Biochemist: How does a small protein grip a surface that mixes exposed aromatic rings with glycine- and proline-containing loops, where much of the available hydrogen bonding belongs to the backbone? The target is an acylphosphatase from Candidatus Cloacimonadota, and the design is a 90-residue minibinder.

Target: MRTLHIIATGIVQGVCFRYFTSYNARQFGIHGYVKNLSNGDVEIIAQGETQNLQPFLEKLKLGPPAARIDDIKIEEDPEQIEYDSFEITY

Starting binder: QSFEDFLSKEDRDVLMEMLGRSKSEEARFLYEIIKNPEKFDKNGKLSPDEFFELLREIIRFMERELKSGGYDKKTRRKFKKLLDKFKRLQ

Predicted structure:
Amino acid sequence: MRTLHIIATGIVQGVCFRYFTSYNARQFGIHGYVKNLSNGDVEIIAQGETQNLQPFLEKLKLGPPAARIDDIKIEEDPEQIEYDSFEITY
Amino acid sequence: QSFEDFLSKEDRDVLMEMLGRSKSEEARFLYEIIKNPEKFDKNGKLSPDEFFELLREIIRFMERELKSGGYDKKTRRKFKKLLDKFKRLQ
């Protein structure tokens, strides 16, 4: 079980990126949240097994059709919060 | 309000037919957001910004799908009529 803190940069707001993220999280059994940041980036917390996180991250790097993904920064999240769902937050 | 709440029954039926006939992951993604919005957001409700986000993605999907071919003339006209309606909502 790993928890990743992810920042997506580019044209990532206003292009259904949060719905794309939530959809793929559900497909791969990933818990956490996705949220738009005030600076135009998208923040994602993704919690799951390594074998499930890998294909989820591959989908994020592609993004939905209207998005332009300029960068995906991924770090281990040091917080020990357990998530039981994947949510779009605000 | 879900995205379906903004459509007539006829327009909903045409949209869901087009999404259901497509084999693309994008169509499956859009189909699930429209039919099961609570699976993507706890409340299942769309803000005005989210509505237009989704509408733009549906328009882009429809444009690509009609360009790819594979539909008879009658069906293409039906889908094109709906696409034109959606473009006027923007």
């Amino acid at each position: 079980m790993r928890t990743l803190h992810i920042i997506a940069t580019g044209i990532v707001q206003g292009v259904c990126f949060r719905y794309f993220t939530s959809y793929n999280a559900r497909q791969f059994g990933i818990h956490g949240y996705v949220k738009n940041l005030s600076n135009g980036d998208v923040e994602i917390i993704a919690q799951g097994e390594t074998q499930n996180l890998q294909p989820f991250l591959e989908k994020l790097k592609l993004g939905p059709p209207a998005a332009r993904i300029d960068d995906i920064k991924i770090e281990e999240d040091p917080e020990q919060i357990e998530y039981d769902s994947f949510e779009i937050t605000y | 309000q879900s995205f379906e709440d903004f459509l007539s029954k006829e327009d909903r039926d045409v949209l869901m037919e087009m999404l259901g006939r497509s084999k693309s992951e994008e169509a499956r993604f859009l189909y699930e957001i429209i039919k099961n919005p609570e699976k993507f957001d706890k409340n299942g409700k769309l803000s005005p910004d989210e509505f237009f986000e989704l509408l733009r993605e549906i328009i882009r999907f429809m444009e690509r799908e009609l360009k790819s071919g594979g539909y008879d003339k009658k069906t293409r006209r039906k889908f094109k009529k709906l696409l034109d309606k959606f473009k006027r909502l923007q």

Structural biologist: The binder meets that surface with its second and third helices and the loop between them. All the structures and binding outcomes here are computational estimates, and none has been measured. Residues are the binder's unless I assign them to the target.

Biochemist: Is the interaction likely to be reinforced by Arg28→Tyr/Phe40→Trp/Asp41→Trp/Leu54→Met?

Structural biologist: No, likely undermined, so the starting design stays. In it, loop residue Phe40 rests on target Tyr19 and Tyr23, Asp41 hydrogen-bonds to target Tyr90, and Arg28 and Leu54 only graze the target. The mutant has no reliable pose. Adjacent tryptophans might crowd the loop, but no single mutation can be blamed.

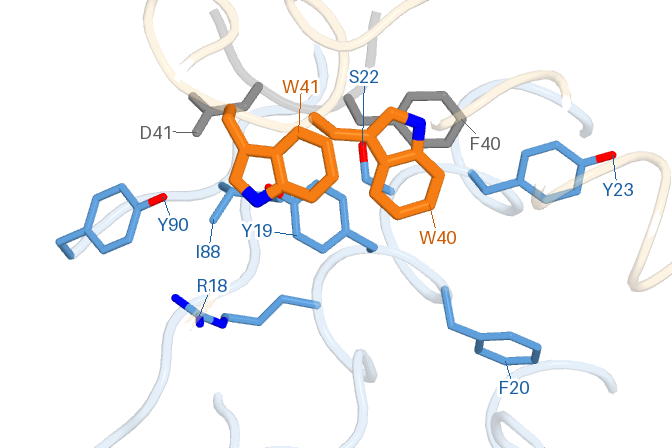
Phe40→Trp/Asp41→Trp overlaid on the earlier pose near target Tyr19, Tyr23 and Tyr90, with old side chains gray, new ones orange and target residues blue. Each close-up shows one of several predicted models, with close polar atoms joined by dashes; the text counts only contacts that most of the models share.

Biochemist: Does Arg64→Lys push affinity up or down?

Structural biologist: Neither direction, the prediction suggests, and Arg64 stays. This third-helix arginine only brushes target Pro65. Lysine keeps the charge and makes no lasting contact, so little seems to be at stake.

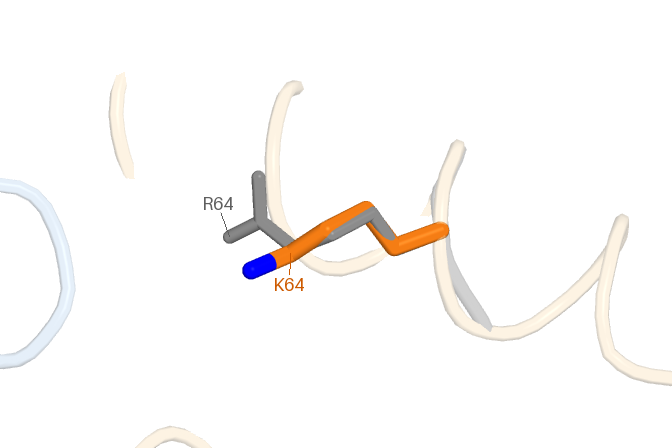
Arg64→Lys with the old binder overlaid on the new pose and no target residue near enough to draw.

Biochemist: Is Glu25→His/Phe40→Trp expected to enhance or reduce affinity?

Structural biologist: Expected to do neither, so it is not kept. In the second helix, Glu25 gives up a salt bridge to target Lys59, and histidine scarcely reaches target Pro65. Trp40 preserves the packing on both target tyrosines and adds target Ser22. Gains and losses may cancel, but tryptophan at 40 can evidently be accommodated.

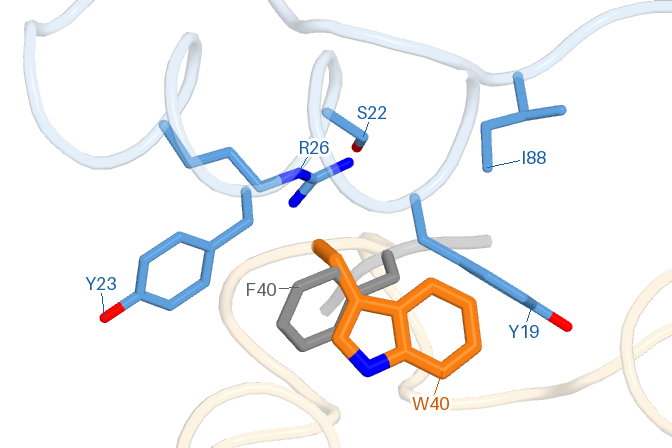
Phe40→Trp beside target Tyr19, Ser22 and Tyr23.

Biochemist: What happens to affinity when Glu57→Asn is introduced?

Structural biologist: Predicted affinity rises sharply, and this mutant becomes the current lead. Glu57, in the third helix, simply lies against target Cys16. Asparagine packs on target Val15 and Cys16 and hydrogen-bonds to the backbone of target Gly14. A short, neutral amide can both donate and accept hydrogen bonds, which probably suits this loop better than a carboxylate. The gain comes despite Glu50 losing its salt bridge to target Arg18.

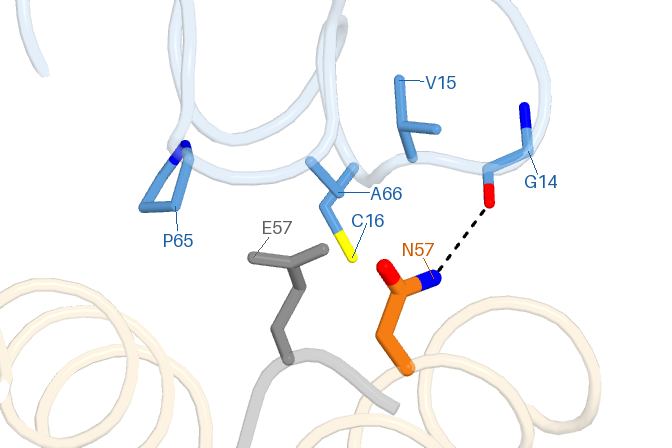
Glu57→Asn among target Gly14, Val15, Cys16, Pro65 and Ala66.

Biochemist: Does the Phe29→Leu mutant gain or lose affinity against the current lead?

Structural biologist: It loses affinity in the prediction, so Phe29 stays. From the second helix, the ring packs on target Cys16, Phe20 and Pro64, whereas leucine barely reaches the cysteine and proline. Being hydrophobic seems insufficient here without the ring's reach and broad face.

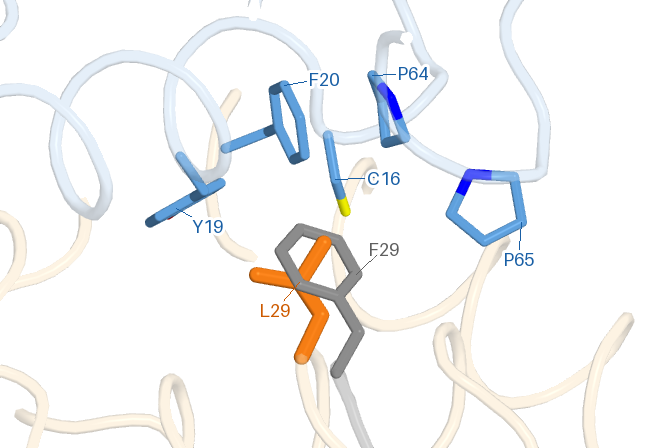
Phe29→Leu near target Cys16, Phe20 and Pro64.

Biochemist: Is Ile33→Val/Leu54→Ile likely to reinforce the interaction?

Structural biologist: No, it is likely undermined, and the lead stands. Shortening Ile33 in the second helix nearly removes its packing on target Tyr19. Ile54, in the third helix, picks up that tyrosine, where leucine only skimmed target Cys16. The new contact may not repay the old, or a β-branched residue at 54 may suit the helix less well.

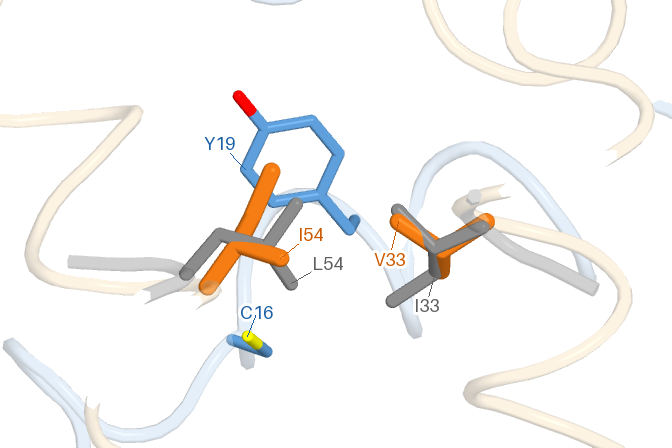
Ile33→Val/Leu54→Ile with target Cys16 and Tyr19.

Biochemist: I'd welcome your opinion on whether Glu26→Gln moves affinity up or down.

Structural biologist: Up, by a large predicted margin, making this the current lead. Glu26, in the second helix, packs on target Pro65. Glutamine extends that packing to target Leu62 and Pro64 and hydrogen-bonds to the backbone of target Gly63. Its amide can donate to a carbonyl, as a carboxylate cannot, and should be cheaper to bury against prolines. Phe61 also settles onto target Pro65, although Phe40 and Glu53 each lose a backbone-mediated hydrogen bond.

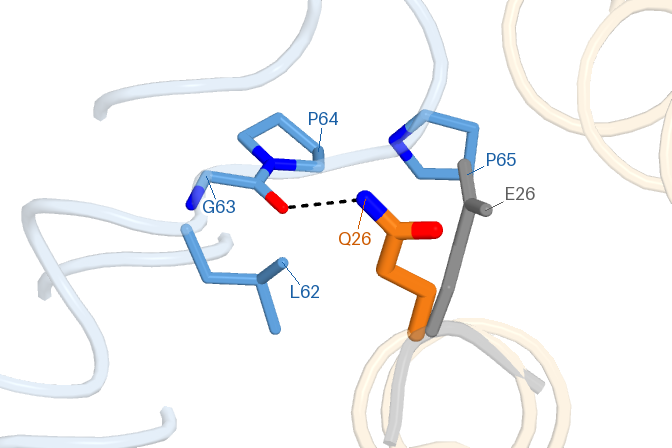
Glu26→Gln beside target Leu62, Gly63, Pro64 and Pro65, with the old binder overlaid on the new pose.

Biochemist: Should we expect Glu53→Arg to be enhancing or reducing?

Structural biologist: Strongly reducing, by prediction, so Glu53 stays. This third-helix glutamate packs on target Gly14 and hydrogen-bonds to the backbone of target Cys16. With arginine, no trustworthy pose emerges. The loop probably offers a backbone NH here, which a carboxylate can accept from and a bulky, positive guanidinium cannot.

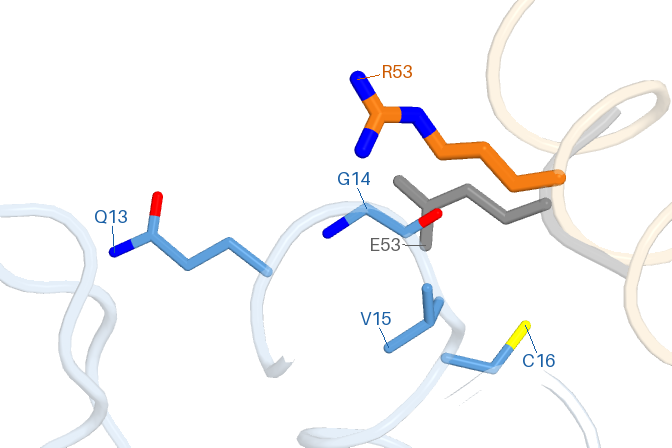
Glu53→Arg overlaid on the earlier pose near target Gly14, Val15 and Cys16.

Biochemist: What becomes of affinity with Ser47→Thr?

Structural biologist: Computed affinity holds steady, and serine stays. Neither residue keeps in touch with the target from this loop position. Phe29 loses its contact with target Cys16, without apparent cost.

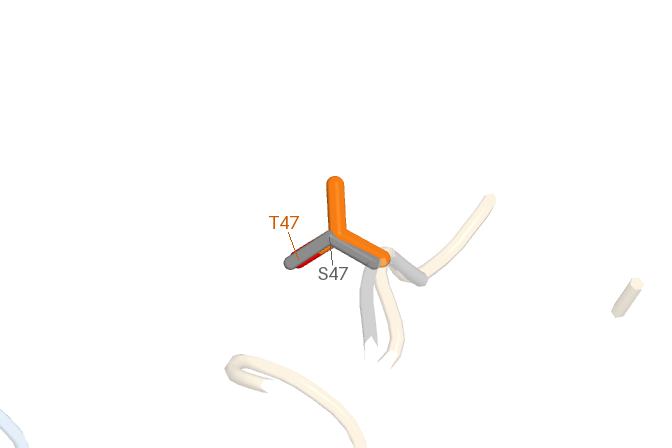
Ser47→Thr, with no target residue close enough to show.

Biochemist: Does the Glu25→Asp mutant gain or lose affinity?

Structural biologist: Neither; predicted affinity is conserved, and the lead is unchanged. Both acids pack on target Lys59 and form a salt bridge with it. The flexible lysine presumably adjusts to the shorter side chain.

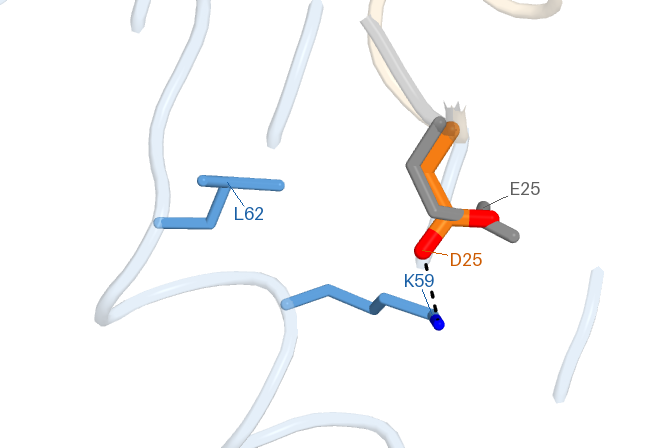
Glu25→Asp near target Lys59 and Leu62.

Biochemist: Is the interaction likely to be reinforced by Arg56→Glu/Phe61→Ile?

Structural biologist: No, likely undermined severely, so both third-helix mutations are dropped. Arg56 hydrogen-bonds to the backbone of target Gly14, while glutamate merely grazes target Ala66. Ile61 still packs on target Pro65, as phenylalanine does. Losing a donor at 56 is a plausible cause, though the smaller side chain at 61 could contribute.

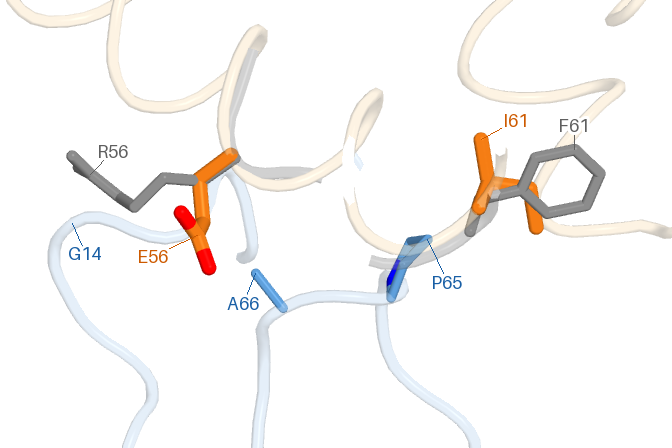
Arg56→Glu/Phe61→Ile with target Gly14, Pro65 and Ala66.

Biochemist: Would Glu25→Arg/Phe29→Leu/Glu32→Asp/Arg64→Asp push affinity up or down?

Structural biologist: Far down in the prediction, and none is retained. Arg25 trades the salt bridge to target Lys59 for contacts with target Gly63 and Pro65. Leu29 abandons the target's aromatic rings, and Asp32 no longer reaches target Tyr23. Asp64 loses the packing and backbone hydrogen bond that arginine makes with target Pro65 in this lead. The pose shifts, and Gln26 loses its bond to target Gly63. Leu29 is unfavorable even alone, but need not explain the whole fall.

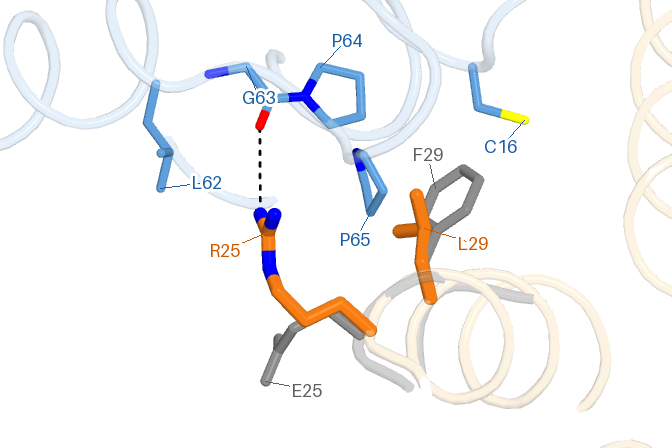
Glu25→Arg/Phe29→Leu near target Cys16, Gly63, Pro64 and Pro65, with the old binder overlaid on the new pose.

Biochemist: Is Ile33→Leu/Arg60→Val expected to be affinity-enhancing or affinity-reducing?

Structural biologist: Expected to be enhancing, so it becomes the current lead. The partners are unchanged: target Tyr19 for position 33, and target Pro65 and Ala66 for position 60 in the third helix. Elsewhere, Leu46 gains packing on target Tyr19, and Arg56 on target Ala66. A compact, nonpolar valine may suit its neighbors better than arginine, or leucine may fit the tyrosine better; the contacts cannot separate the two.

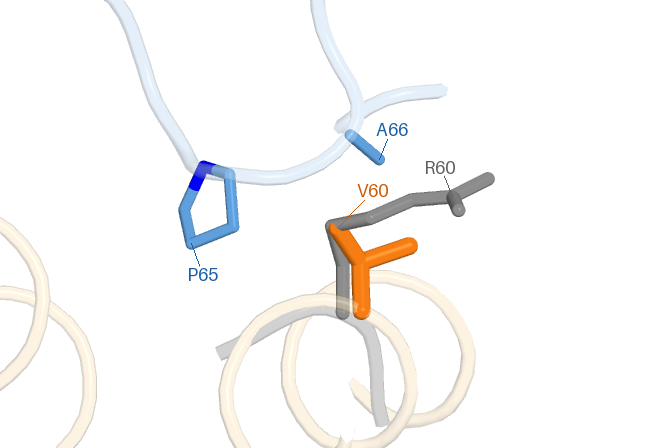
Arg60→Val against target Pro65 and Ala66.

Biochemist: What happens to affinity with Val14→Thr/Glu25→Thr/Asp41→Glu/Ser68→Ala?

Structural biologist: Modelled affinity rises, and all four pass into the current lead. Thr25 replaces the salt bridge to target Lys59 with a hydrogen bond, and packs on target Phe20 instead of target Leu62. Asp41, which here lies on target Ile88 near the like charge of target Glu87, becomes a longer acid that hydrogen-bonds to target Tyr19 and Tyr90. Positions 14 and 68 make no steady contact before or after. That points toward 25 and 41, without dividing the credit.

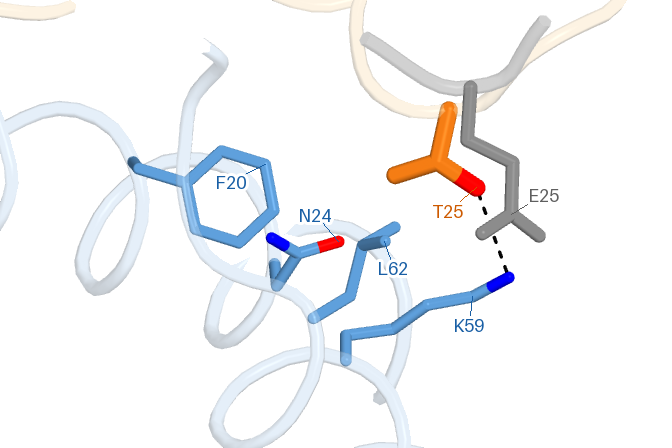
Glu25→Thr among target Phe20, Asn24, Lys59 and Leu62.

Biochemist: Does the reversion Thr25→Glu gain or lose affinity?

Structural biologist: It is predicted to lose affinity, so Thr25 stays. Glutamate packs on target Lys59 and Leu62, but lacks threonine's hydrogen bond and its contact with target Phe20. Leu46 also slips off target Tyr19. This isolates a benefit from threonine, plausibly because it offers a hydroxyl to the lysine and a methyl to the ring.

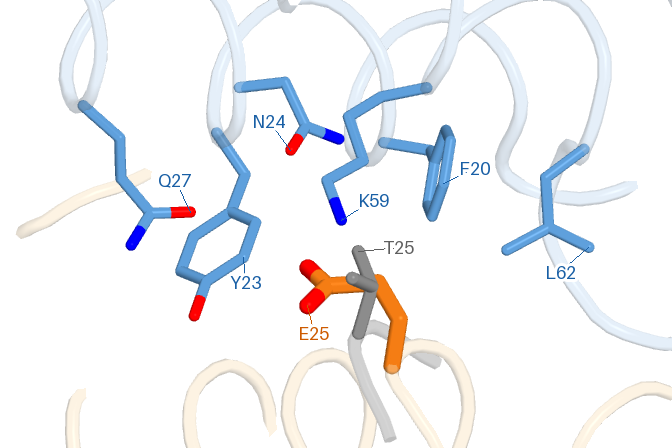
Thr25→Glu near target Phe20, Lys59 and Leu62.

Biochemist: Is Lys42→Pro likely to reinforce the interaction?

Structural biologist: No, it is likely left as is, and lysine stays. Neither residue holds a target contact in this background, and the loop appears to tolerate proline's restricted backbone.

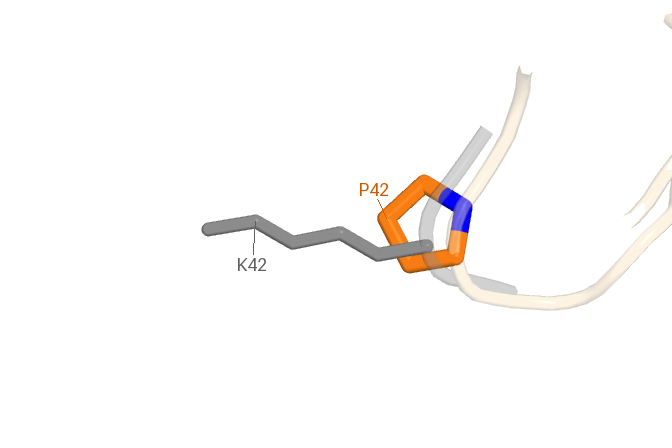
Lys42→Pro, with no target residue within drawing range.

Biochemist: In your opinion, does Lys39→Arg send affinity up or down?

Structural biologist: Neither direction, it seems from the prediction, so Lys39 remains. Both versions of this loop residue hydrogen-bond to target Arg26 through their own backbone, which probably explains why the swap matters so little.

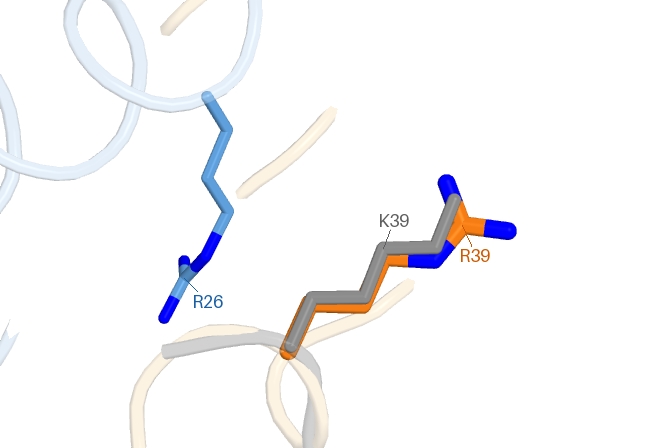
Lys39→Arg beside target Arg26.

Biochemist: Is Phe40→Leu expected to enhance or reduce affinity?

Structural biologist: Expected to do neither, and Phe40 stays. Leucine keeps the packing on target Tyr23, gives up target Tyr19, and gains packing and a backbone hydrogen bond with target Ser22. Next door, Glu41 loses its bond to target Tyr19 but picks up target Ile88. The loop seems able to exchange one set of contacts for another.

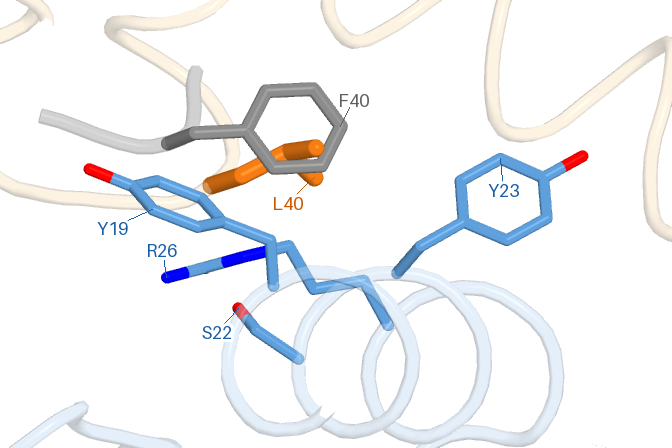
Phe40→Leu with target Tyr19, Ser22 and Tyr23.

Biochemist: Which design comes out best overall?

Structural biologist: The one carrying Val14→Thr/Glu25→Thr/Glu26→Gln/Ile33→Leu/Asp41→Glu/Glu57→Asn/Arg60→Val/Ser68→Ala. It is predicted to bind far better than the start, with a confidently modelled interface.

Final binder: QSFEDFLSKEDRDTLMEMLGRSKSTQARFLYELIKNPEKFEKNGKLSPDEFFELLRNIIVFMERELKAGGYDKKTRRKFKKLLDKFKRLQ

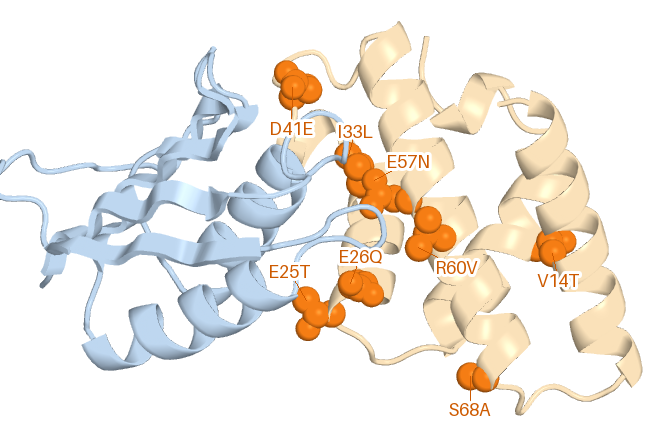
The final complex, with the target pale blue, the binder pale orange and side chains that differ from the start as orange spheres.

Biochemist: So what does this target want from a binder?

Structural biologist: The predictions favor matching the backbone of its loops. The largest gains come from replacing acids with neutral amides: Gln26 bonds to target Gly63, and Asn57, in the final model, to target Val15 and Ala66. Acids are not unwelcome everywhere, though. Glu53 appears to be needed as an acceptor at target Cys16, with Arg56 a likely donor to target Gly14.

On the nonpolar surface, the predictions favor an aromatic ring at 29, spanning target Cys16, Tyr19, Phe20, Tyr23 and Pro64, and a small threonine at 25 between target Phe20 and Lys59. Leu33 and Glu41 at target Tyr19, and Val60 at target Pro65, belong to favorable combinations, although their separate worth is unresolved. Positions 39, 40, 42 and 47 tolerate some variation.

They disfavor shrinking Phe29 to leucine, reversing the charge at 53 and restoring glutamate at 25. With less certainty, since these come only in combinations, they also argue against an acid at 56 and a shorter side chain at 33.